The surface this nanobody covers is a patch of helices and adjoining loops, where aromatic side chains lie among charged ones. It belongs to a cyclin-like domain-containing protein from Euplotes crassus.

Target sequence: MSGDAITLIPEARVMATTMTQINKVSRSAFKCRDFIKMSLDDYLQRIYQYSECHESCFVMAMIFIERVLQEYSASSKSLPFNVYTLCLASMVLAIKLSEDDTCNNEFYARLGGVSNDEMVELELELLKLIKFDIFISKEEFTSYQKEMISYQS

Starting nanobody: QVQLVESGGGLVQAGGSLRLSCAASGFTDDDEDMAWYRQAPGKEREWVAAIIWPTGSTRYADSVKGRFTISRDNAKNTVYLQMNSLKPEDTAVYYCNVEYNEGDGDFDNYWGQGTQVTVSA

Predicted complex (target, then binder):
């Protein structure tokens, strides 16, 4: 029902496709089992629509996810996420860093289908894994954005 | 059992206004998000507007921002869509949607039967 016929913006489509593939190929990287009963496409579209975020937030989120996956590769320690909660935490971090008018964590928790306590924990775990390195240079952003757009076809 | 009944559709000339209503029954909680979607002939259903629990914050698709207003009357358990400055491209069947979300990963969605809006040039 919720997946009917909504056009996903290109950045969100690439993120959904990429993360779906990662979940198929590298499921063991994620410690937490999936519990969200919505397609990842619909989940990301919902975040875009209700958060009113700029599409650049998807580029930022994928950069943060890449940093998380690099830490996994280095440590081999399973990540305290499933694919959905990693996407949620990364998008919320991107939104809070880039948007002037943001919402409280109760809103984002509800948006993501998780509890308030879990939303706080997800944000903290993400920040720890990227070692609080939240800076994204214009060069890094532009390079990643070009790469994402090249995959959308 | 949850029931959603839309009303207020009809035929209107471009530039005109309509007010859609969605009467909701069978709800036991106030923790649902309510939305309007629309589907034009030969096109996919698209999201139009939402009013989001608990704050009553509103969200709008870019195509309707500034022209449409969603509101909710909790006492009547009714959501409204005030549609002003209507254009022929607003012609569609409009559907009321209610979504329950309790933070457990289930997103239960309910839909009304739809009400036709036709905007003539």
């Amino acid at each position: 029902m919720s997946g009917d016929a909504i056009t996903l913006i290109p950045e969100a489509r690439v993120m959904a496709t990429t993360m779906t593939q990662i979940n198929k190929v590298s499921r063991s990287a994620f410690k937490c089992r999936d519990f969200i009963k919505m397609s990842l496409d619909d989940y990301l579209q919902r975040i875009y629509q209700y958060s009113e975020c700029h599409e650049s937030c998807f580029v930022m989120a994928m950069i943060f996810i890449e940093r998380v996956l690099q830490e996994y590769s280095a440590s081999s320690k399973s990540l305290p996420f499933n694919v959905y909660t990693l996407c949620l935490a990364s998008m919320v971090l991107a939104i809070k860093l880039s948007e002037d008018d943001t919402c409280n964590n109760e809103f984002y928790a509800r948006l993501g289908g998780v509890s308030n306590d879990e939303m706080v924990e997800l944000e903290l775990e993400l920040l720890k894994l990227i070692k609080f390195d939240i800076f994204i240079s214009k060069e890094e952003f532009t390079s990643y954005q070009k790469e994402m757009i090249s995959y959308q076809s | 059992q949850v029931q959603l009944v839309e009303s207020g559709g009809g035929l209107v000339q471009a530039g005109g206004s309509l007010r859609l209503s969605c009467a909701a029954s069978g709800f036991t909680d106030d923790d649902e998000d309510m939305a309007w979607y629309r589907q034009a002939p030969g096109k996919e259903r698209e999201w139009v507007a939402a009013i989001i629990w608990p704050t009553g914050s509103t969200r709008y698709a870019d195509s309707v921002k500034g022209r449409f207003t969603i509101s909710r009357d909790n006492a009547k358990n009714t959501v409204y869509l005030q549609m002003n400055s209507l254009k022929p491209e607003d012609t569609a069947v409009y559907y009321c949607n209610v979504e329950y979300n309790e933070g457990d990963g289930d997103f239960d969605n309910y839909w009304g039967q739809g009400t036709q809006v036709t905007v003539s040039a």

Every structure and binding outcome here comes from computation, not experiment. Residues are numbered sequentially along each chain, without an antibody numbering scheme.

At the start, binder W47, A50, I52 and R59 gather around target Y50. Binder D33, E99 and D106 form salt bridges with the target's basic residues, while the CDR3 backbone hydrogen-bonds to target K37 and G113. Each step mutates the baseline, the best design so far, and only an improvement replaces it.

Step 1. Does A50V, in CDR2, improve predicted recognition of the target?

Result: No, predicted recognition is far worse. Binder A50 rests against target Y50, and with valine the nanobody has no reliable placement. The likely reason is that the space beside the ring fits a methyl group but not a branched side chain.

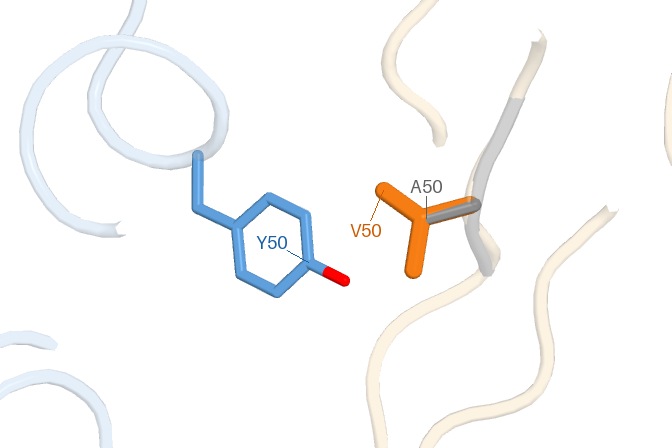
A50V beside target Y50, overlaid on the baseline pose, with the old side chain gray, the new one orange and the target blue. Each close-up shows one of several predicted models, with close polar atoms joined by dashes; only those that persist from model to model count as bonds in the text.

Step 2. How does G103S, in CDR3, look for binding?

Result: Poor; modelled binding deteriorates. Binder G103 only grazes target G113, V114 and S115, and the variant's position is uncertain. Such light contacts explain little, though glycine may permit a loop shape that serine disfavors.

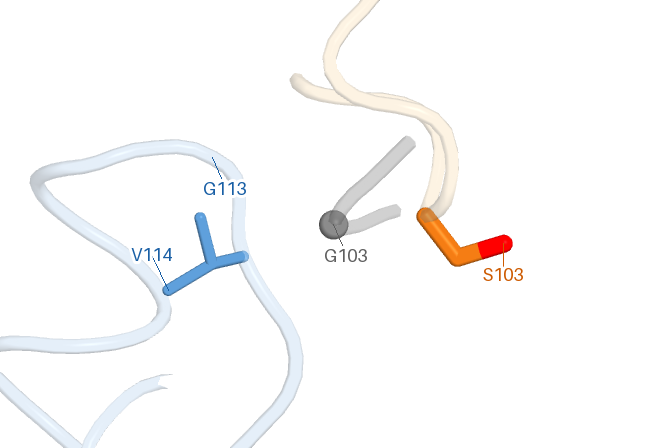
G103S with target G113 and V114.

Step 3. Might the CDR1 mutation D31I be expected to weaken binding?

Result: Yes, much poorer binding is expected. Binder D31 hydrogen-bonds through its backbone to target R110, whereas the variant settles into no dependable pose. Isoleucine has the same backbone atoms, so that bond alone cannot explain the loss; a negative charge near the arginine may matter.

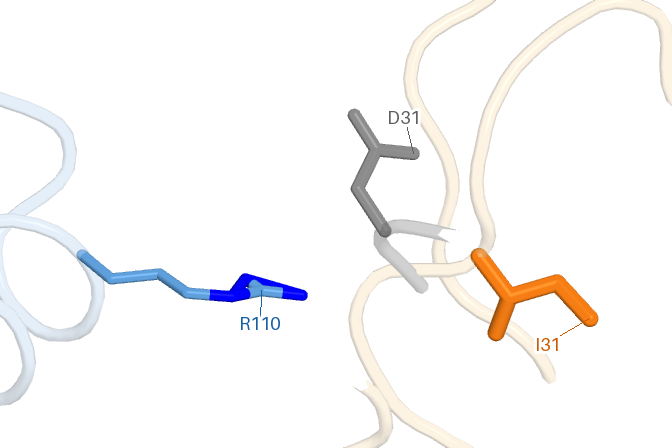
D31I near target R110, overlaid on the baseline pose.

Step 4. A colleague thinks R59Y with F107Y binds more poorly than the baseline. Do the predictions agree?

Result: Yes, by a wide margin. In CDR2, R59 lies against target Y50, hydrogen-bonds to its backbone and forms a salt bridge with target E52. In CDR3, binder F107 nestles against target M38, R46 and G113. The variant cannot be placed with confidence. Losing the positive charge or adding a hydroxyl to a snugly held ring could each be responsible.

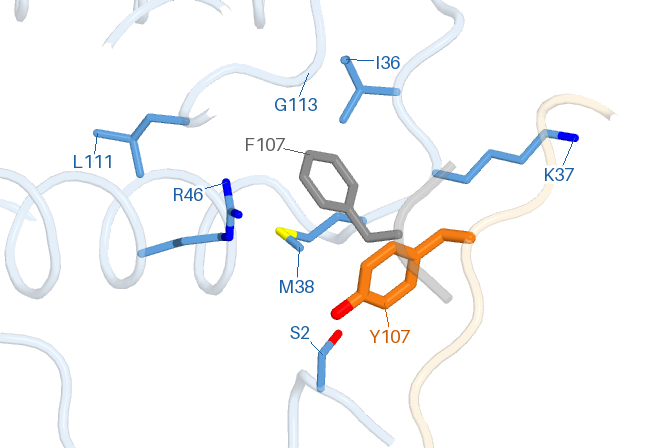
F107Y overlaid on the baseline pose, among target residues including M38, R46 and G113.

Step 5. True or false: the variant with A50N and E99D is predicted to bind less tightly than the baseline.

Result: True, far less tightly. Binder A50 touches target Y50, and E99 in CDR3 pairs with target R46; after the mutations, no convincing complex emerges. Asparagine may crowd the ring, as valine seems to, and aspartate keeps the charge but has less reach.

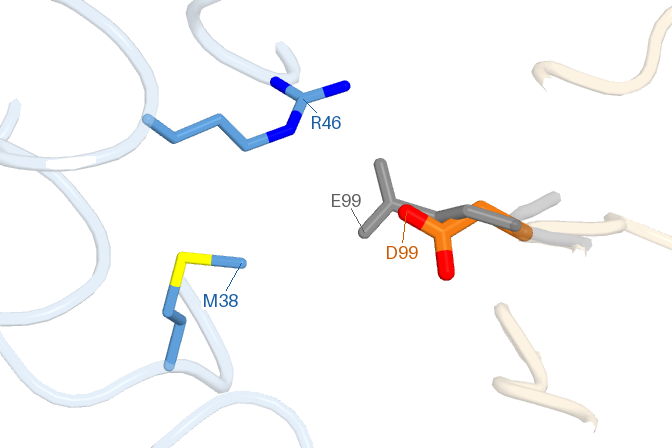
E99D with target M38 and R46, overlaid on the baseline pose.

Step 6. If the binder carried I52T, E99D and N109I, would binding get stronger?

Result: No, it is predicted to weaken sharply. Binder I52 in CDR2 contacts target Y50 and F107, E99 pairs with target R46, and N109 in CDR3 merely brushes target M1. The new pose is too uncertain to read. Threonine offers the two rings less nonpolar surface, but its effect cannot be separated from the others.

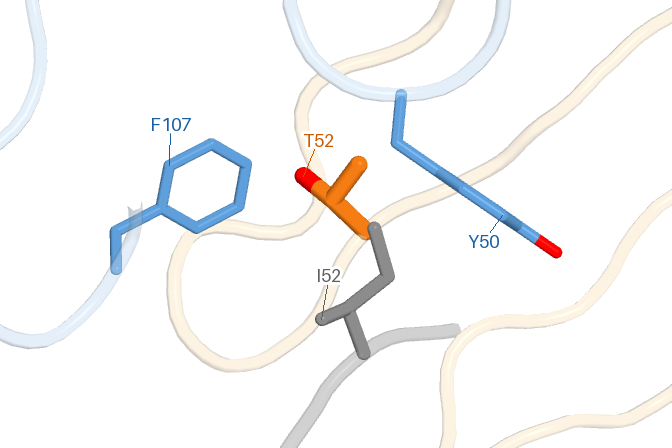
I52T with target Y50 and F107.

Step 7. Do W53Y, E99D and N101D together improve recognition of the target?

Result: No, computed recognition worsens greatly. Binder W53 in CDR2 leans on target R110 and makes a backbone hydrogen bond to it, while N101 in CDR3 bonds to that arginine's backbone. The variant has no trustworthy pose, perhaps because it disturbs both of these R110 partners while shortening the acid that reaches target R46.

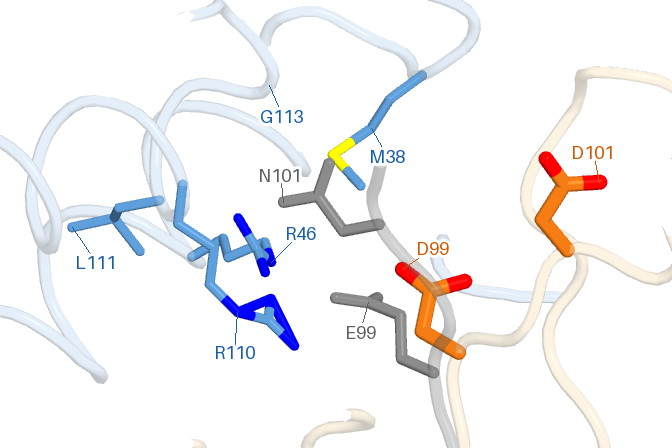
E99D and N101D overlaid on the baseline pose, near target residues including R46 and R110.

Step 8. How does the CDR3 combination G103V, D106Q and F107I look for binding?

Result: Very poor; predicted binding falls steeply. In the baseline, G103 skims the target loop around V114, D106 forms a salt bridge with target K37, and binder F107 sits against target M38, R46 and G113. Flexibility, a charge and an aromatic ring go at once, and any of these losses might explain why no clear pose remains.

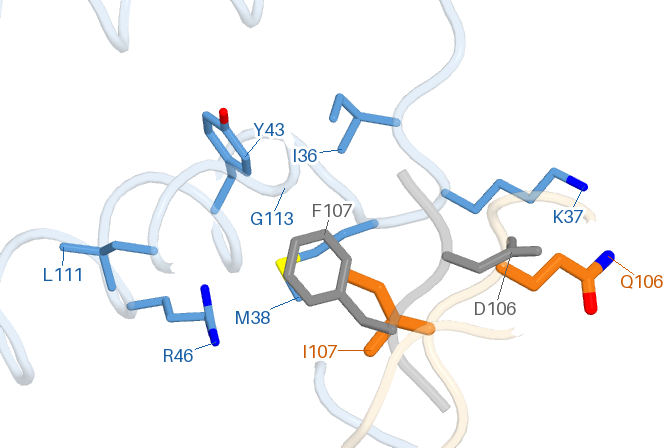
F107I and D106Q overlaid on the baseline pose, with target residues including K37, M38 and R46.

Step 9. Might the CDR3 variant with N101V and N109T be expected to bind more poorly?

Result: No; it should bind better. Binder position 101 trades a hydrogen bond to the backbone of target R110 for packing against that residue, plausibly because valine suits the nonpolar part of arginine. N109 only brushes target M1, and T109 has no lasting contact. Elsewhere, binder D33 now touches target Y50, Y37 meets target I6 and E44 hydrogen-bonds to target T7, although W53 loses its backbone bond to R110. Both mutations enter the baseline, their separate contributions unknown.

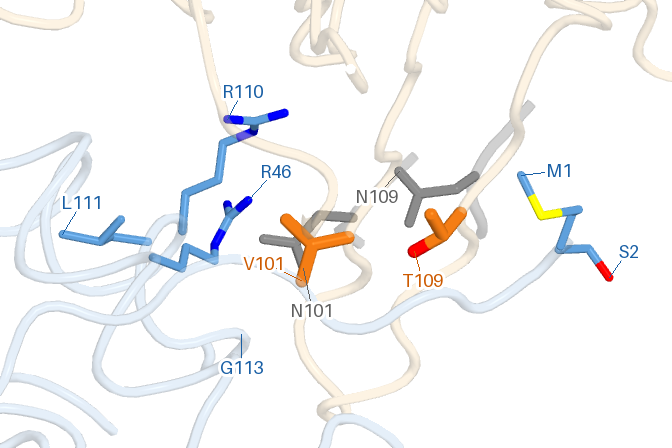
N101V and N109T with target residues including M1, R110 and G113.

Step 10. Is it true, as a colleague suspects, that E99D, G103W and D106Y together weaken binding?

Result: Yes, predicted binding is much weaker. Binder G103 now shares a backbone hydrogen bond with target S115, while E99 and D106 pair with target R46 and K37. The variant finds no secure position. Tryptophan may distort CDR3, and tyrosine cannot replace a salt bridge. E99D again accompanies a large loss, but it has not been tested alone.

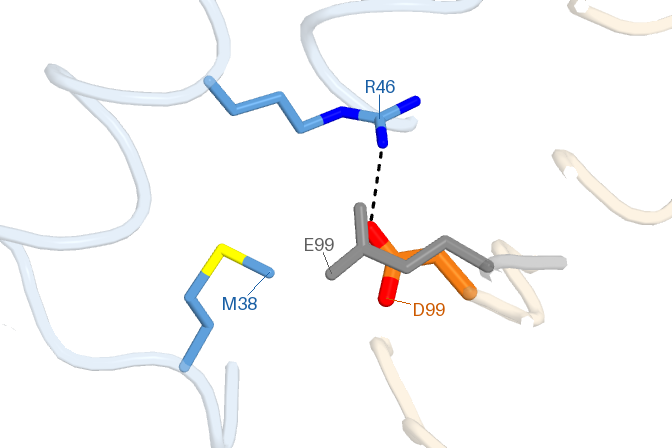
E99D beside target M38 and R46.

Step 11. True or false: the variant with M34T, S57I and G105L binds less tightly than the baseline.

Result: False; it is predicted to bind more tightly. In CDR3, L105 keeps glycine's backbone hydrogen bond with target G113 and adds contacts with target I36, Y43 and Y84. In CDR2, I57 reaches target F107, where serine has no stable contact. Position 34 in CDR1 has no regular partner before or after.

The pose shifts: binder W53 regains its bond to target R110, T55 meets target F107 and K65 pairs with target E52, while D33 leaves target Y50 and E44 leaves target A5 and T7. Covering nonpolar surface probably helps, though no single mutation can be credited. All three are carried forward.

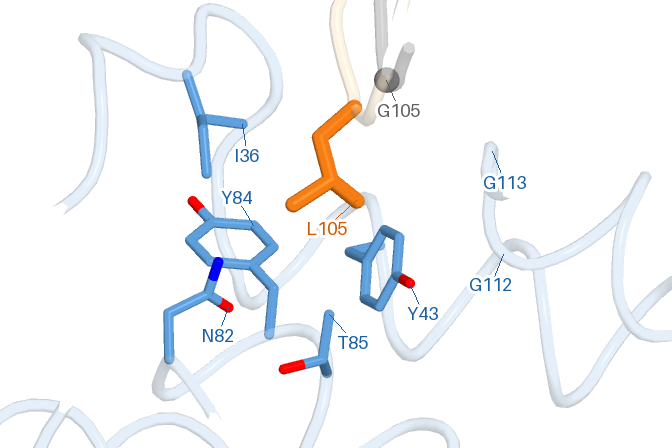
G105L among target residues including I36, Y43, Y84 and G113.

Step 12. If the binder carried E99Q, would its binding get stronger?

Result: Yes, modelled binding strengthens. The salt bridge to target R46 becomes a hydrogen bond. Binder D33 returns to target Y50 and E44 to target A5 and T7, while T55 loses touch with target F107. Glutamine keeps glutamate's length without its charge. Since binder D33 also pairs with R46, a neutral partner may be enough here, and cheaper to remove from water. E99Q joins the baseline.

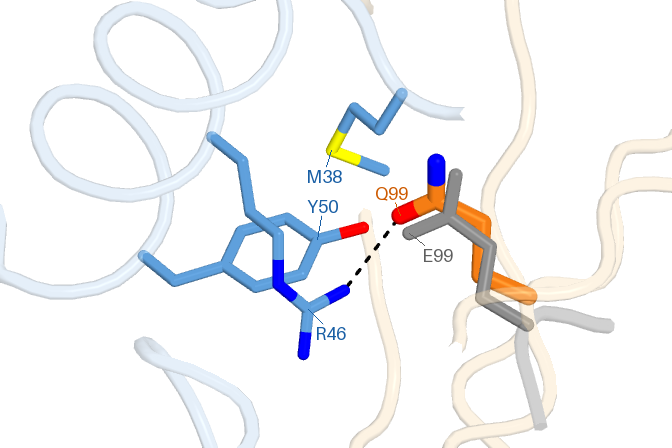
E99Q with target M38, R46 and Y50.

Step 13. Do W53S and P54G, in CDR2, improve recognition of the target?

Result: No, predicted recognition is much worse. The backbone bond from binder W53 to target R110 gives way to a faint touch from serine, and glycine loses proline's marginal contact with that arginine. Binder W47 also leaves target Y50, although Y37 and R59 gain contacts with target Q49. Tryptophan and proline may together hold the loop in a useful shape.

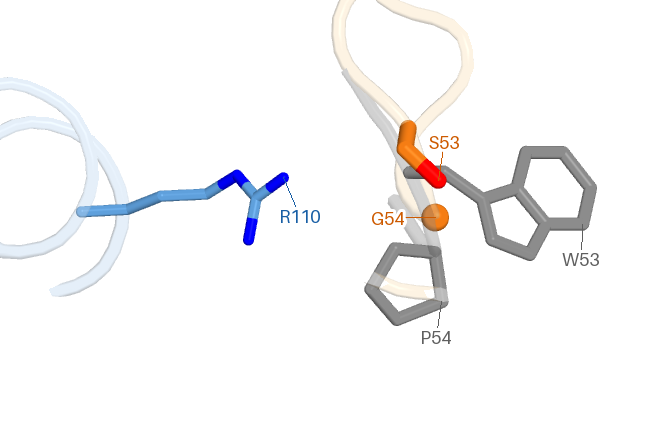
W53S and P54G beside target R110.

Step 14. How do E102T and D104Y, in CDR3, look for binding?

Result: Poor; computed binding declines. Neither residue at binder position 102 has a consistent contact. D104 makes a salt bridge and a backbone hydrogen bond to target R33 and a backbone bond with target G113, but sits near the like-charged target E118. Tyrosine instead lies against target V114 and E118, hydrogen-bonding to the latter.

New hydrogen bonds form to target Q49, Y50 and S51, while binder W47 parts from target Y50 and L105 from target R33. The aspartate's anchoring seems to be worth more than relief from repulsion, though E102T may contribute.

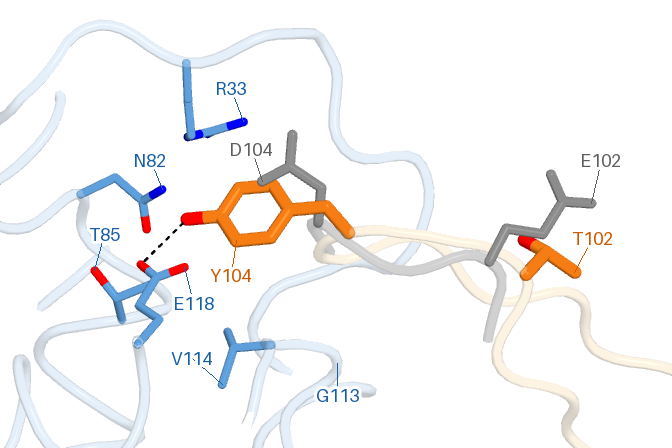
D104Y and E102T with target residues including R33, V114 and E118.

Step 15. Might the variant with R59M, V101W and F107Q be expected to bind more poorly?

Result: Yes, far poorer binding is expected. In the baseline, R59 holds target Y50 and E52, V101 rests on target G113, and binder F107 contacts target M38, Y43, R46 and G113. No credible pose is found for the variant. Methionine cannot form the salt bridge, tryptophan may be too bulky and glutamine lacks the ring, so the cause could lie with any of them.

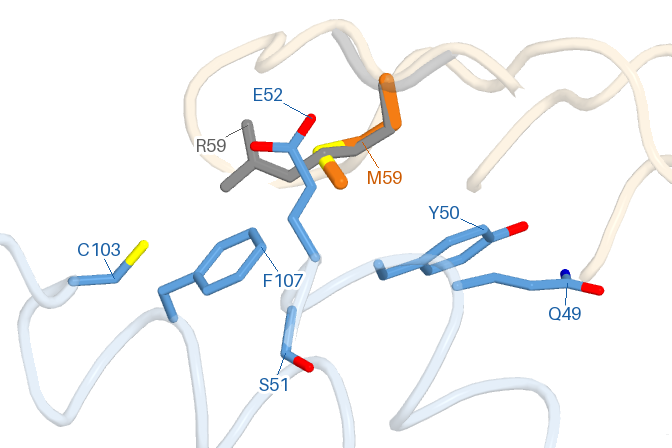
R59M overlaid on the baseline pose, near target residues including Y50 and E52.

The best design is the one from step 12, carrying M34T, S57I, E99Q, N101V, G105L and N109T. It is predicted to bind far better than the starting nanobody, with a confidently modelled interface.

Final sequence: QVQLVESGGGLVQAGGSLRLSCAASGFTDDDEDTAWYRQAPGKEREWVAAIIWPTGITRYADSVKGRFTISRDNAKNTVYLQMNSLKPEDTAVYYCNVQYVEGDLDFDTYWGQGTQVTVSA

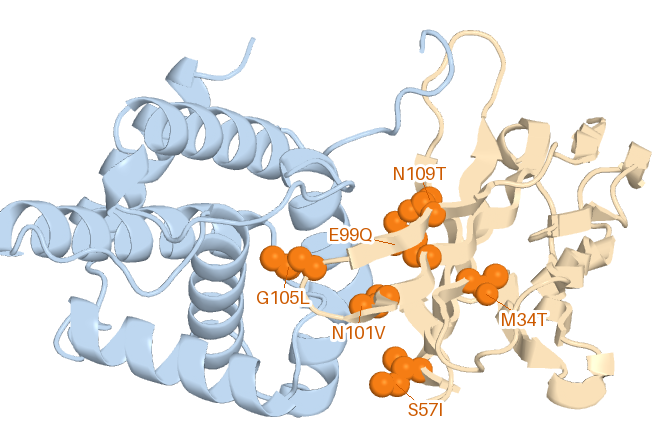
The final complex, with the target pale blue, the binder pale orange and the side chains that differ from the start as orange spheres.

Around target Y50, the predictions favor a small alanine at binder position 50, flanked by W47 and I52, with R59 and K65 pairing with target E52. They favor designs with nonpolar side chains at 57, against target F107; at 101, against target G113; and at 105, against target I36, Y43 and Y84, although these arrive in combination with other mutations. At target R46, the preferred arrangement is a neutral glutamine at 99 alongside acidic D33 and the ring of binder F107. Binder D104 supplies negative charge for target R33, and D106 and D108 do so for target K37.

The predictions disfavor valine at binder position 50, serine in place of G103 and isoleucine in place of D31. On the less direct evidence of combined mutations, they also argue against shortening residue 99, stripping down W53 and P54, replacing binder I52, R59 or F107, and giving up the acids at 104 and 106.